The starting design is a 122-residue nanobody directed at subunit IIB of a PTS sugar transporter from Atopobiaceae.

Target sequence: MYKALVVCKAGMGSSMMLKIKADQVIKENGFPIITQHGSLDDIDSFGGDLILTQADFADKIEHPKAYVASVDSILNKDEIKKALEGFLATKDWKPSEQ

Starting nanobody: QVQLQESGGGLVQAGGSLRLSCAASGTTSNIYLSGWYRQAPGKERELVASITKGGVTNYADSVKGRFTISRDNAKNTVYLQMNSLKPEDTAVYYCAVRSTSPSDYSIVSSYWGQGTQVTVSS

In silico complex, binder last:
């Protein structure tokens, strides 16, 4: 199960809405991703795998480990699906995973 | 359960082309990632290409520009078009898929094909 932080520049209302839409996409597609929403202050302490955010903010995010994924529209489920799949496509398959 | 049926391997001259196919059957709705791995004698198995349910692809650096992975969702089939083949591409190629349990997405299962030999002669 991969951990994702959902954060938006405009604040907690936008990040919660993006999280709601992302959770719908995850359920519809069976993606092994669990989400949490947060503020910009949560980025540096985030120890998970993925940061999902808005495209106009993505360039400002530096994280030593997490993959940064972005969408132009926080309500567009097709964009969210592609962003999550961009992350999933980078993960090597290991025979011992269950 | 997912069953995988591979086809398309064989012997080919350097510079030639092959197309591998992998048809998936069974419980395929939660397959989120499909791909091809290869293993040459004495080497570790390595990722060649992967494709998500929605068509997002990833390639090993050694095959970029020469290999193309694609997907036909209606047939639950994944293809690997291999062009400009080199002797270094000689390996057993394995189709593989990754799926989650509908009842618990933290449970990830991997399914492998039997492997198909690709041999590229100089």

Each chain is numbered sequentially, without an antibody numbering scheme. All structures, and the effect of every change, are computed rather than measured.

The nanobody's CDR2 lies along a target helix, hydrogen bonding to its Lys82, Glu85 and Ala89. Tyr32 of CDR1 and much of CDR3 cover the target loop from Gly30 to Pro32, while the binder's Tyr37, Ala96 and Arg98 gather around target Trp93.

The first candidate changes Gly54 to Lys in CDR2 and is predicted to be a far poorer binder than the start. Glycine's backbone hydrogen bonds to target Lys82 and Glu85, but with lysine no reliable binding arrangement emerges. A long, positive side chain may be hard to fit beside the target's own Lys81 and Lys82.

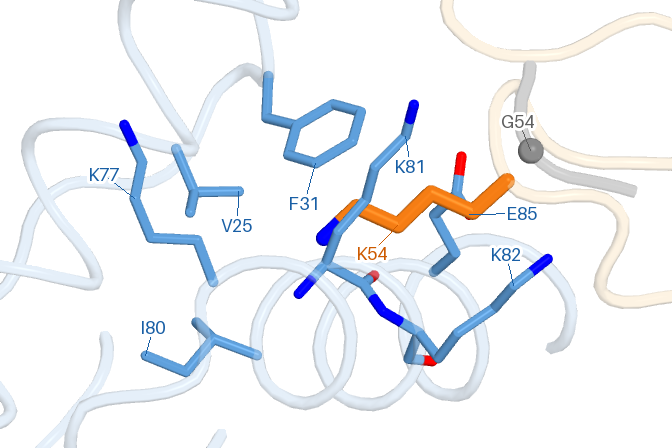
Gly54 to Lys, overlaid on the earlier pose near target Lys81, Lys82 and Glu85, with the old residue gray, the new one orange and the target's residues blue. Only one of the repeated predictions is pictured each time, with dashes for its possible hydrogen bonds; the text counts only contacts that most of the models share.

Changing Ser110 to Tyr in CDR3 strongly disfavors predicted binding. Serine only grazes target Trp93 and Glu97, and the variant cannot be placed with confidence. The ring may be too bulky, though these faint contacts do not explain the loss.

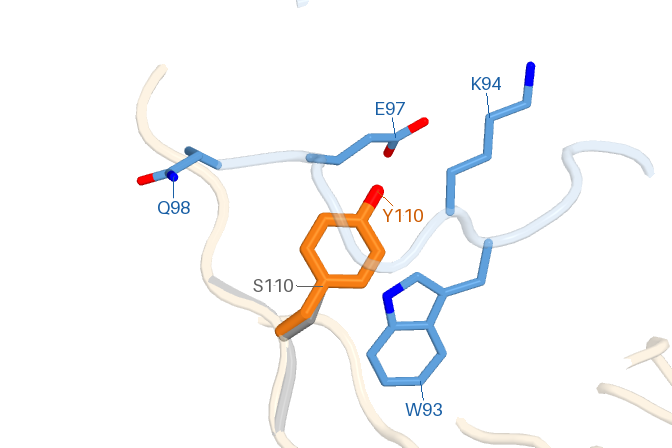
Ser110 to Tyr, overlaid on the earlier pose near target Trp93 and Glu97.

In the model, Tyr105 to Asp in CDR3 probably impairs recognition severely. Tyrosine rests against target Ile26, Lys27 and Gly30 and hydrogen bonds to the Lys27 backbone. Aspartate leaves the pose uncertain, perhaps because a short, charged group covers this partly nonpolar patch poorly.

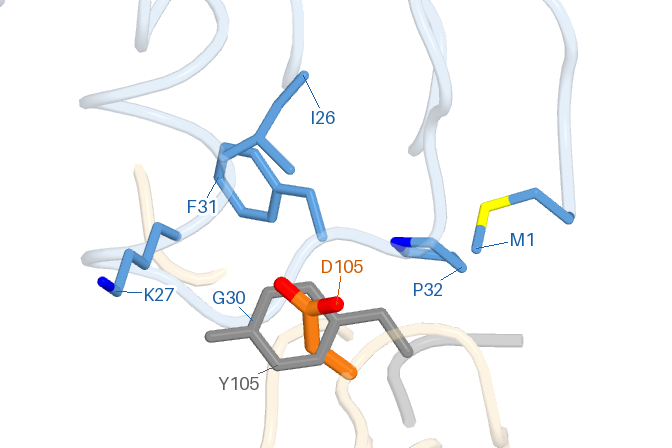
Tyr105 to Asp, overlaid on the earlier pose near target Ile26, Lys27 and Gly30.

Comparing Tyr105 to Leu with the start, the predicted advantage goes to the candidate. Leucine keeps the contacts with target Ile26 and Gly30 while giving up Lys27, which suggests that nonpolar coverage matters more here than the hydrogen bond. This becomes the best design so far, and Leu105 is carried forward.

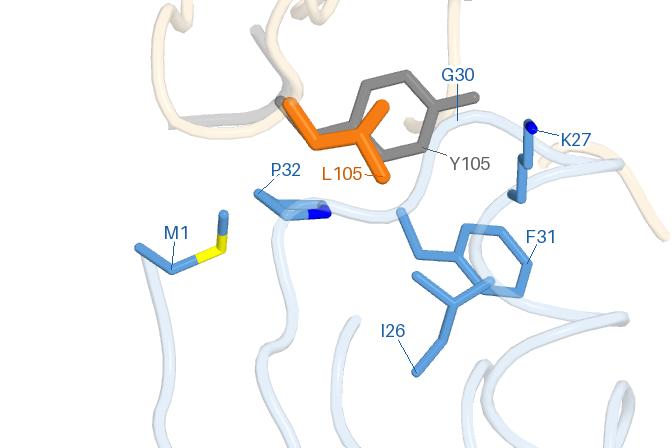
Tyr105 to Leu beside target Ile26, Lys27 and Gly30.

Computationally, the candidate carrying Thr52 to Arg binds much less favorably than the best design so far. This CDR2 threonine hydrogen bonds to target Glu85 and nestles against Ala89. Arginine could in principle pair with the glutamate, yet no dependable complex results, so compact size may count for more than opposite charge.

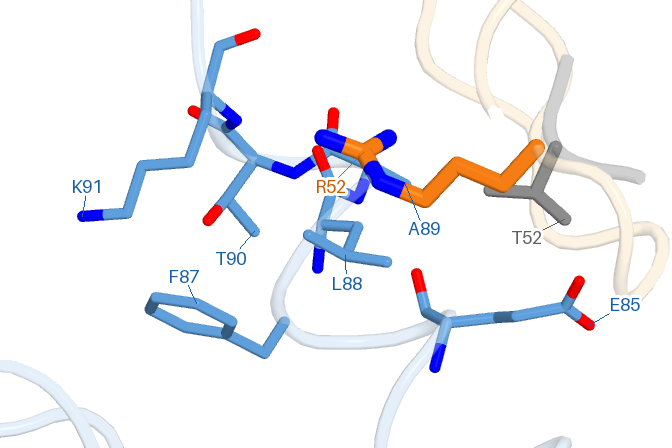
Thr52 to Arg, overlaid on the earlier pose near target Glu85 and Ala89.

Gly54 to Tyr is expected to give a poorer binder. The ring reaches target Asn29 and Lys81, hydrogen bonding to the former, and the backbone bond to Glu85 survives. However, the bond to Lys82 disappears, as does the packing of binder Asn58 against target Ala89. The new contacts seem to come at the cost of unseating CDR2.

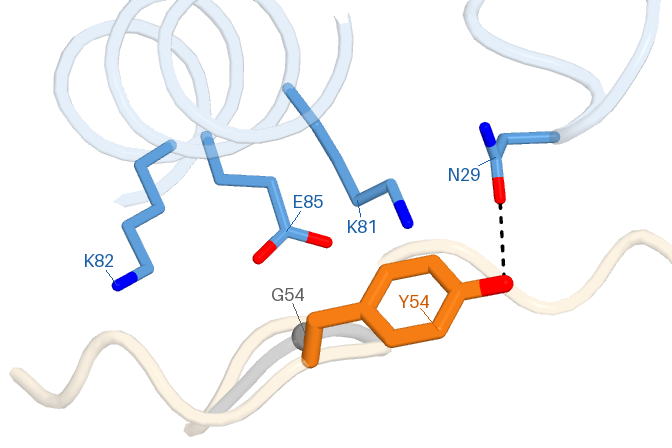
Gly54 to Tyr beside target Asn29, Lys81, Lys82 and Glu85.

Changing Arg98 to Ile in CDR3 weighs heavily against modelled binding. Arginine lies against target Trp93, whereas the isoleucine variant finds no clear placement. A long side chain with a flat, positive tip suits an aromatic ring, and a short, branched one may be unable to imitate it.

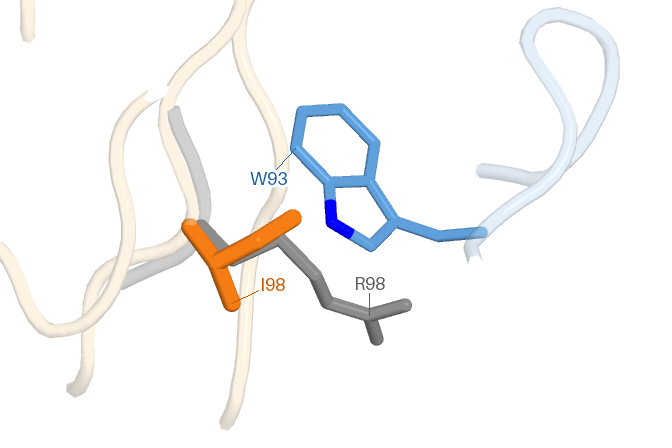
Arg98 to Ile, overlaid on the earlier pose near target Trp93.

According to the model, combining Thr52 to Asn, Gly55 to Gln and Val56 to Asn probably does great harm to recognition. Thr52 and Val56 both press against target Glu85, which Gly55 only brushes. The altered CDR2 yields no trustworthy pose, and the blame cannot be assigned to any one change.

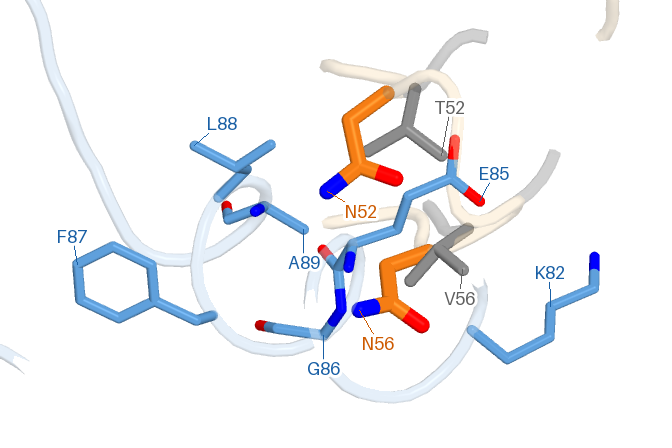
Thr52 to Asn and Val56 to Asn, overlaid on the earlier pose near target Lys82, Glu85 and Ala89.

When Asn30 to Gly, Gly54 to Asp and Gly55 to Asn are made together, the best design so far holds a large predicted advantage. Of the original residues, only Gly54 has firm contacts, its backbone bonds to target Lys82 and Glu85. The candidate's placement is unresolved. That agrees with the earlier Gly54 replacements, although the other changes may contribute.

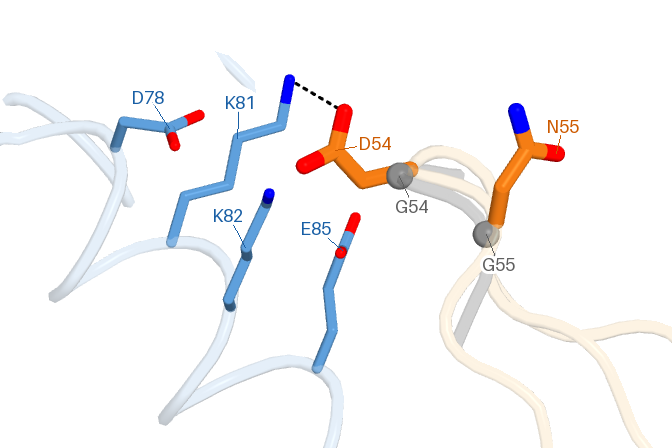
Gly54 to Asp and Gly55 to Asn near target Asp78, Lys81, Lys82 and Glu85.

With Asn58 to Lys in CDR2, the nanobody is computed to bind less favorably. Asparagine touches target Ala89 and hydrogen bonds to its backbone. Lysine trades both contacts for a salt bridge to target Asp92, which apparently does not make up for leaving Ala89.

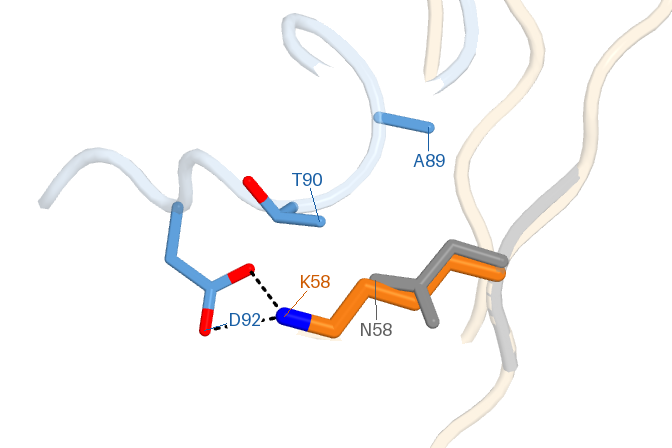
Asn58 to Lys beside target Ala89, Thr90 and Asp92.

Arg98 to Asn gives what is predicted to be a much poorer binder. Where arginine lay against target Trp93, there is again no convincing pose. Both a nonpolar and a polar replacement fare badly, pointing to a need for arginine's reach, shape or charge.

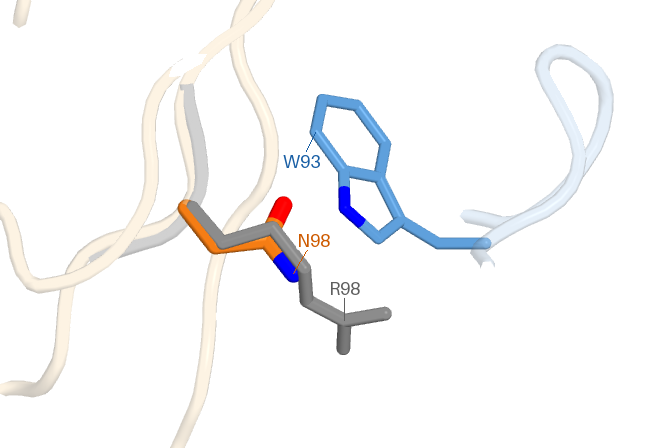
Arg98 to Asn, overlaid on the earlier pose near target Trp93.

Changing Ser50 to Ile in CDR2 favors predicted binding. Serine scarcely reaches target Ala89, while isoleucine packs against it, plausibly filling a gap over the alanine's methyl group. Ile50 joins Leu105 in the best design so far.

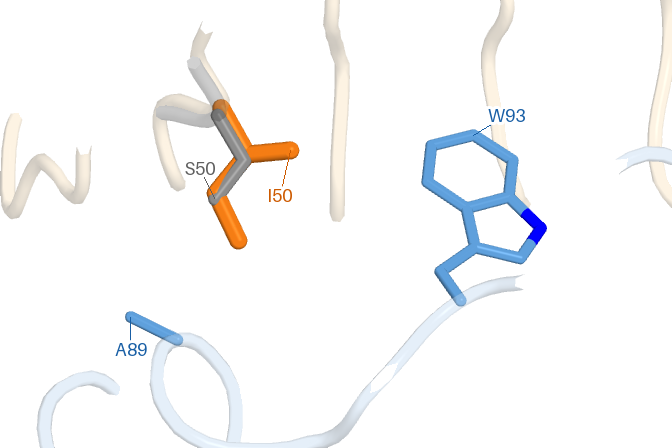
Ser50 to Ile beside target Ala89 and Trp93.

In the model, Val56 to Tyr, Ala96 to Gly and Ser110 to Glu together probably weaken recognition greatly. Residue 56 shifts from target Glu85 to Gly86 and Ala89, residue 96 nearly loses target Trp93, and residue 110 stays peripheral. Hydrogen bonds from binder Lys53, Gly54 and Asn58 to the helix also vanish. Either a displaced CDR2 or thinner packing around Trp93 could be responsible.

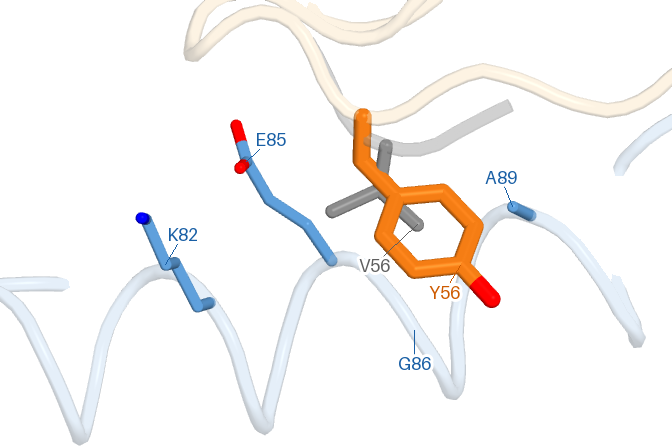
Val56 to Tyr beside target Glu85, Gly86 and Ala89.

Set against a candidate with Leu33 to Phe, Val97 to Ile and Leu105 to Gly, the best design so far is far ahead in predicted binding. Leu33 of CDR1 contacts target Trp93, Val97 skims it, and Leu105 covers target Ile26 and Gly30. The variant has no well-defined pose. Crowding at Trp93 and loss of the Leu105 side chain are both possible causes.

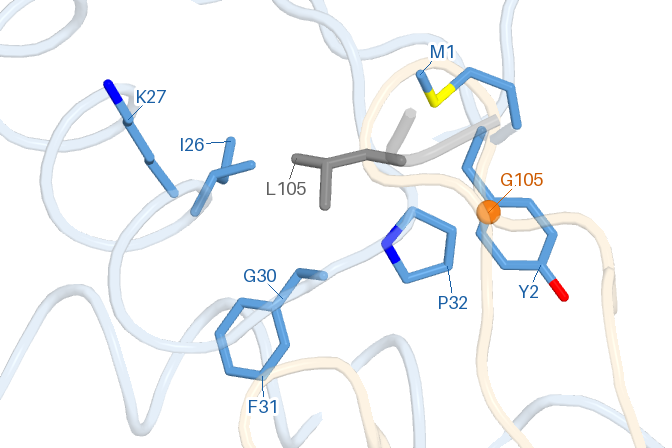
Leu105 to Gly, overlaid on the earlier pose near target Ile26 and Gly30.

Computationally, the candidate carrying Lys53 to Gly, Asn58 to Val and Ser110 to Asp binds more favorably. Gly53 gives up target Asn29 but keeps the backbone bond to Glu85, Val58 stays against target Ala89 without a hydrogen bond, and Asp110 makes no lasting contact. Elsewhere, binder Leu33 gains target Leu88 and Ala89, and binder Tyr37 gains a hydrogen bond to Trp93, while Gly54 releases target Lys82 and Leu105 releases target Ile26. The nanobody appears to settle toward the end of the helix, though no single change can take the credit. All three are kept.

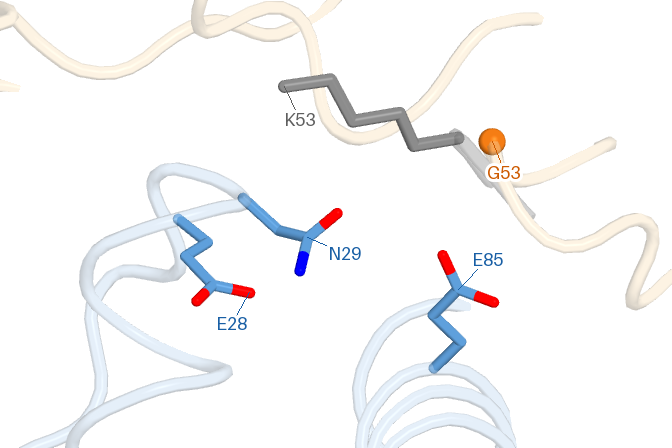
Lys53 to Gly beside target Glu28, Asn29 and Glu85.

Changing Leu33 to Gln sharply disfavors modelled binding. Leucine sits among target Leu88, Ala89, Asp92 and Trp93, whereas glutamine offers only a hydrogen bond to the Leu88 backbone. Binder Tyr32 also loses target Asp92, and Tyr37 loses its bond to Trp93. The leucine therefore seems to be a nonpolar anchor that supports its neighbors, and it stays.

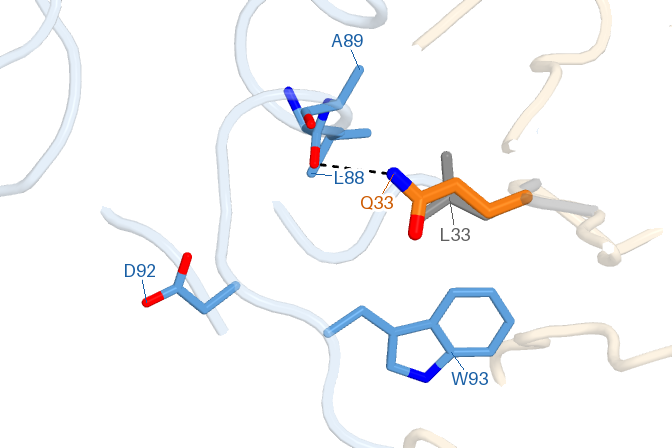
Leu33 to Gln among target Leu88, Ala89, Asp92 and Trp93.

The best design overall carries Ser50 to Ile, Lys53 to Gly, Asn58 to Val, Tyr105 to Leu and Ser110 to Asp. It is predicted to bind far better than the start, with a confidently modelled interface.

Final nanobody: QVQLQESGGGLVQAGGSLRLSCAASGTTSNIYLSGWYRQAPGKERELVAIITGGGVTVYADSVKGRFTISRDNAKNTVYLQMNSLKPEDTAVYYCAVRSTSPSDLSIVSDYWGQGTQVTVSS

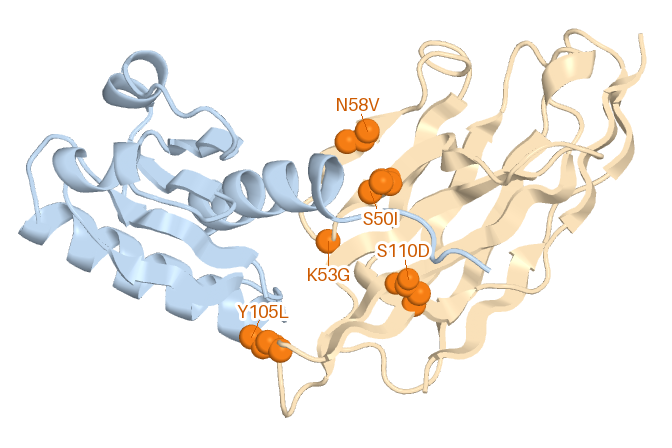
The whole final complex, with the target pale blue, the binder pale orange and the side chains that differ from the start as orange spheres.

For this target, the predictions favor nonpolar packing around its Leu88, Ala89 and Trp93, supplied by binder Leu33, Ile50, Val58 and Ala96. Framework Tyr37 adds a hydrogen bond to Trp93, and Arg98 lies against the same ring while forming a salt bridge with target Asp92. Near target Glu85 they favor a compact CDR2, with Thr52, Gly53 and Gly54 providing hydrogen bonds and Val56 packing alongside. Over the target's Gly30 to Pro32 loop, binder Tyr32, Thr100 and Val108 provide cover, and leucine does best of the residues tried at 105.

The predictions argue against enlarging binder positions 52 and 54, shortening Arg98, putting a bulky ring at 110, or making 33 or 105 polar. They also suggest that a new hydrogen bond or salt bridge is a poor trade here when it costs close packing against the target.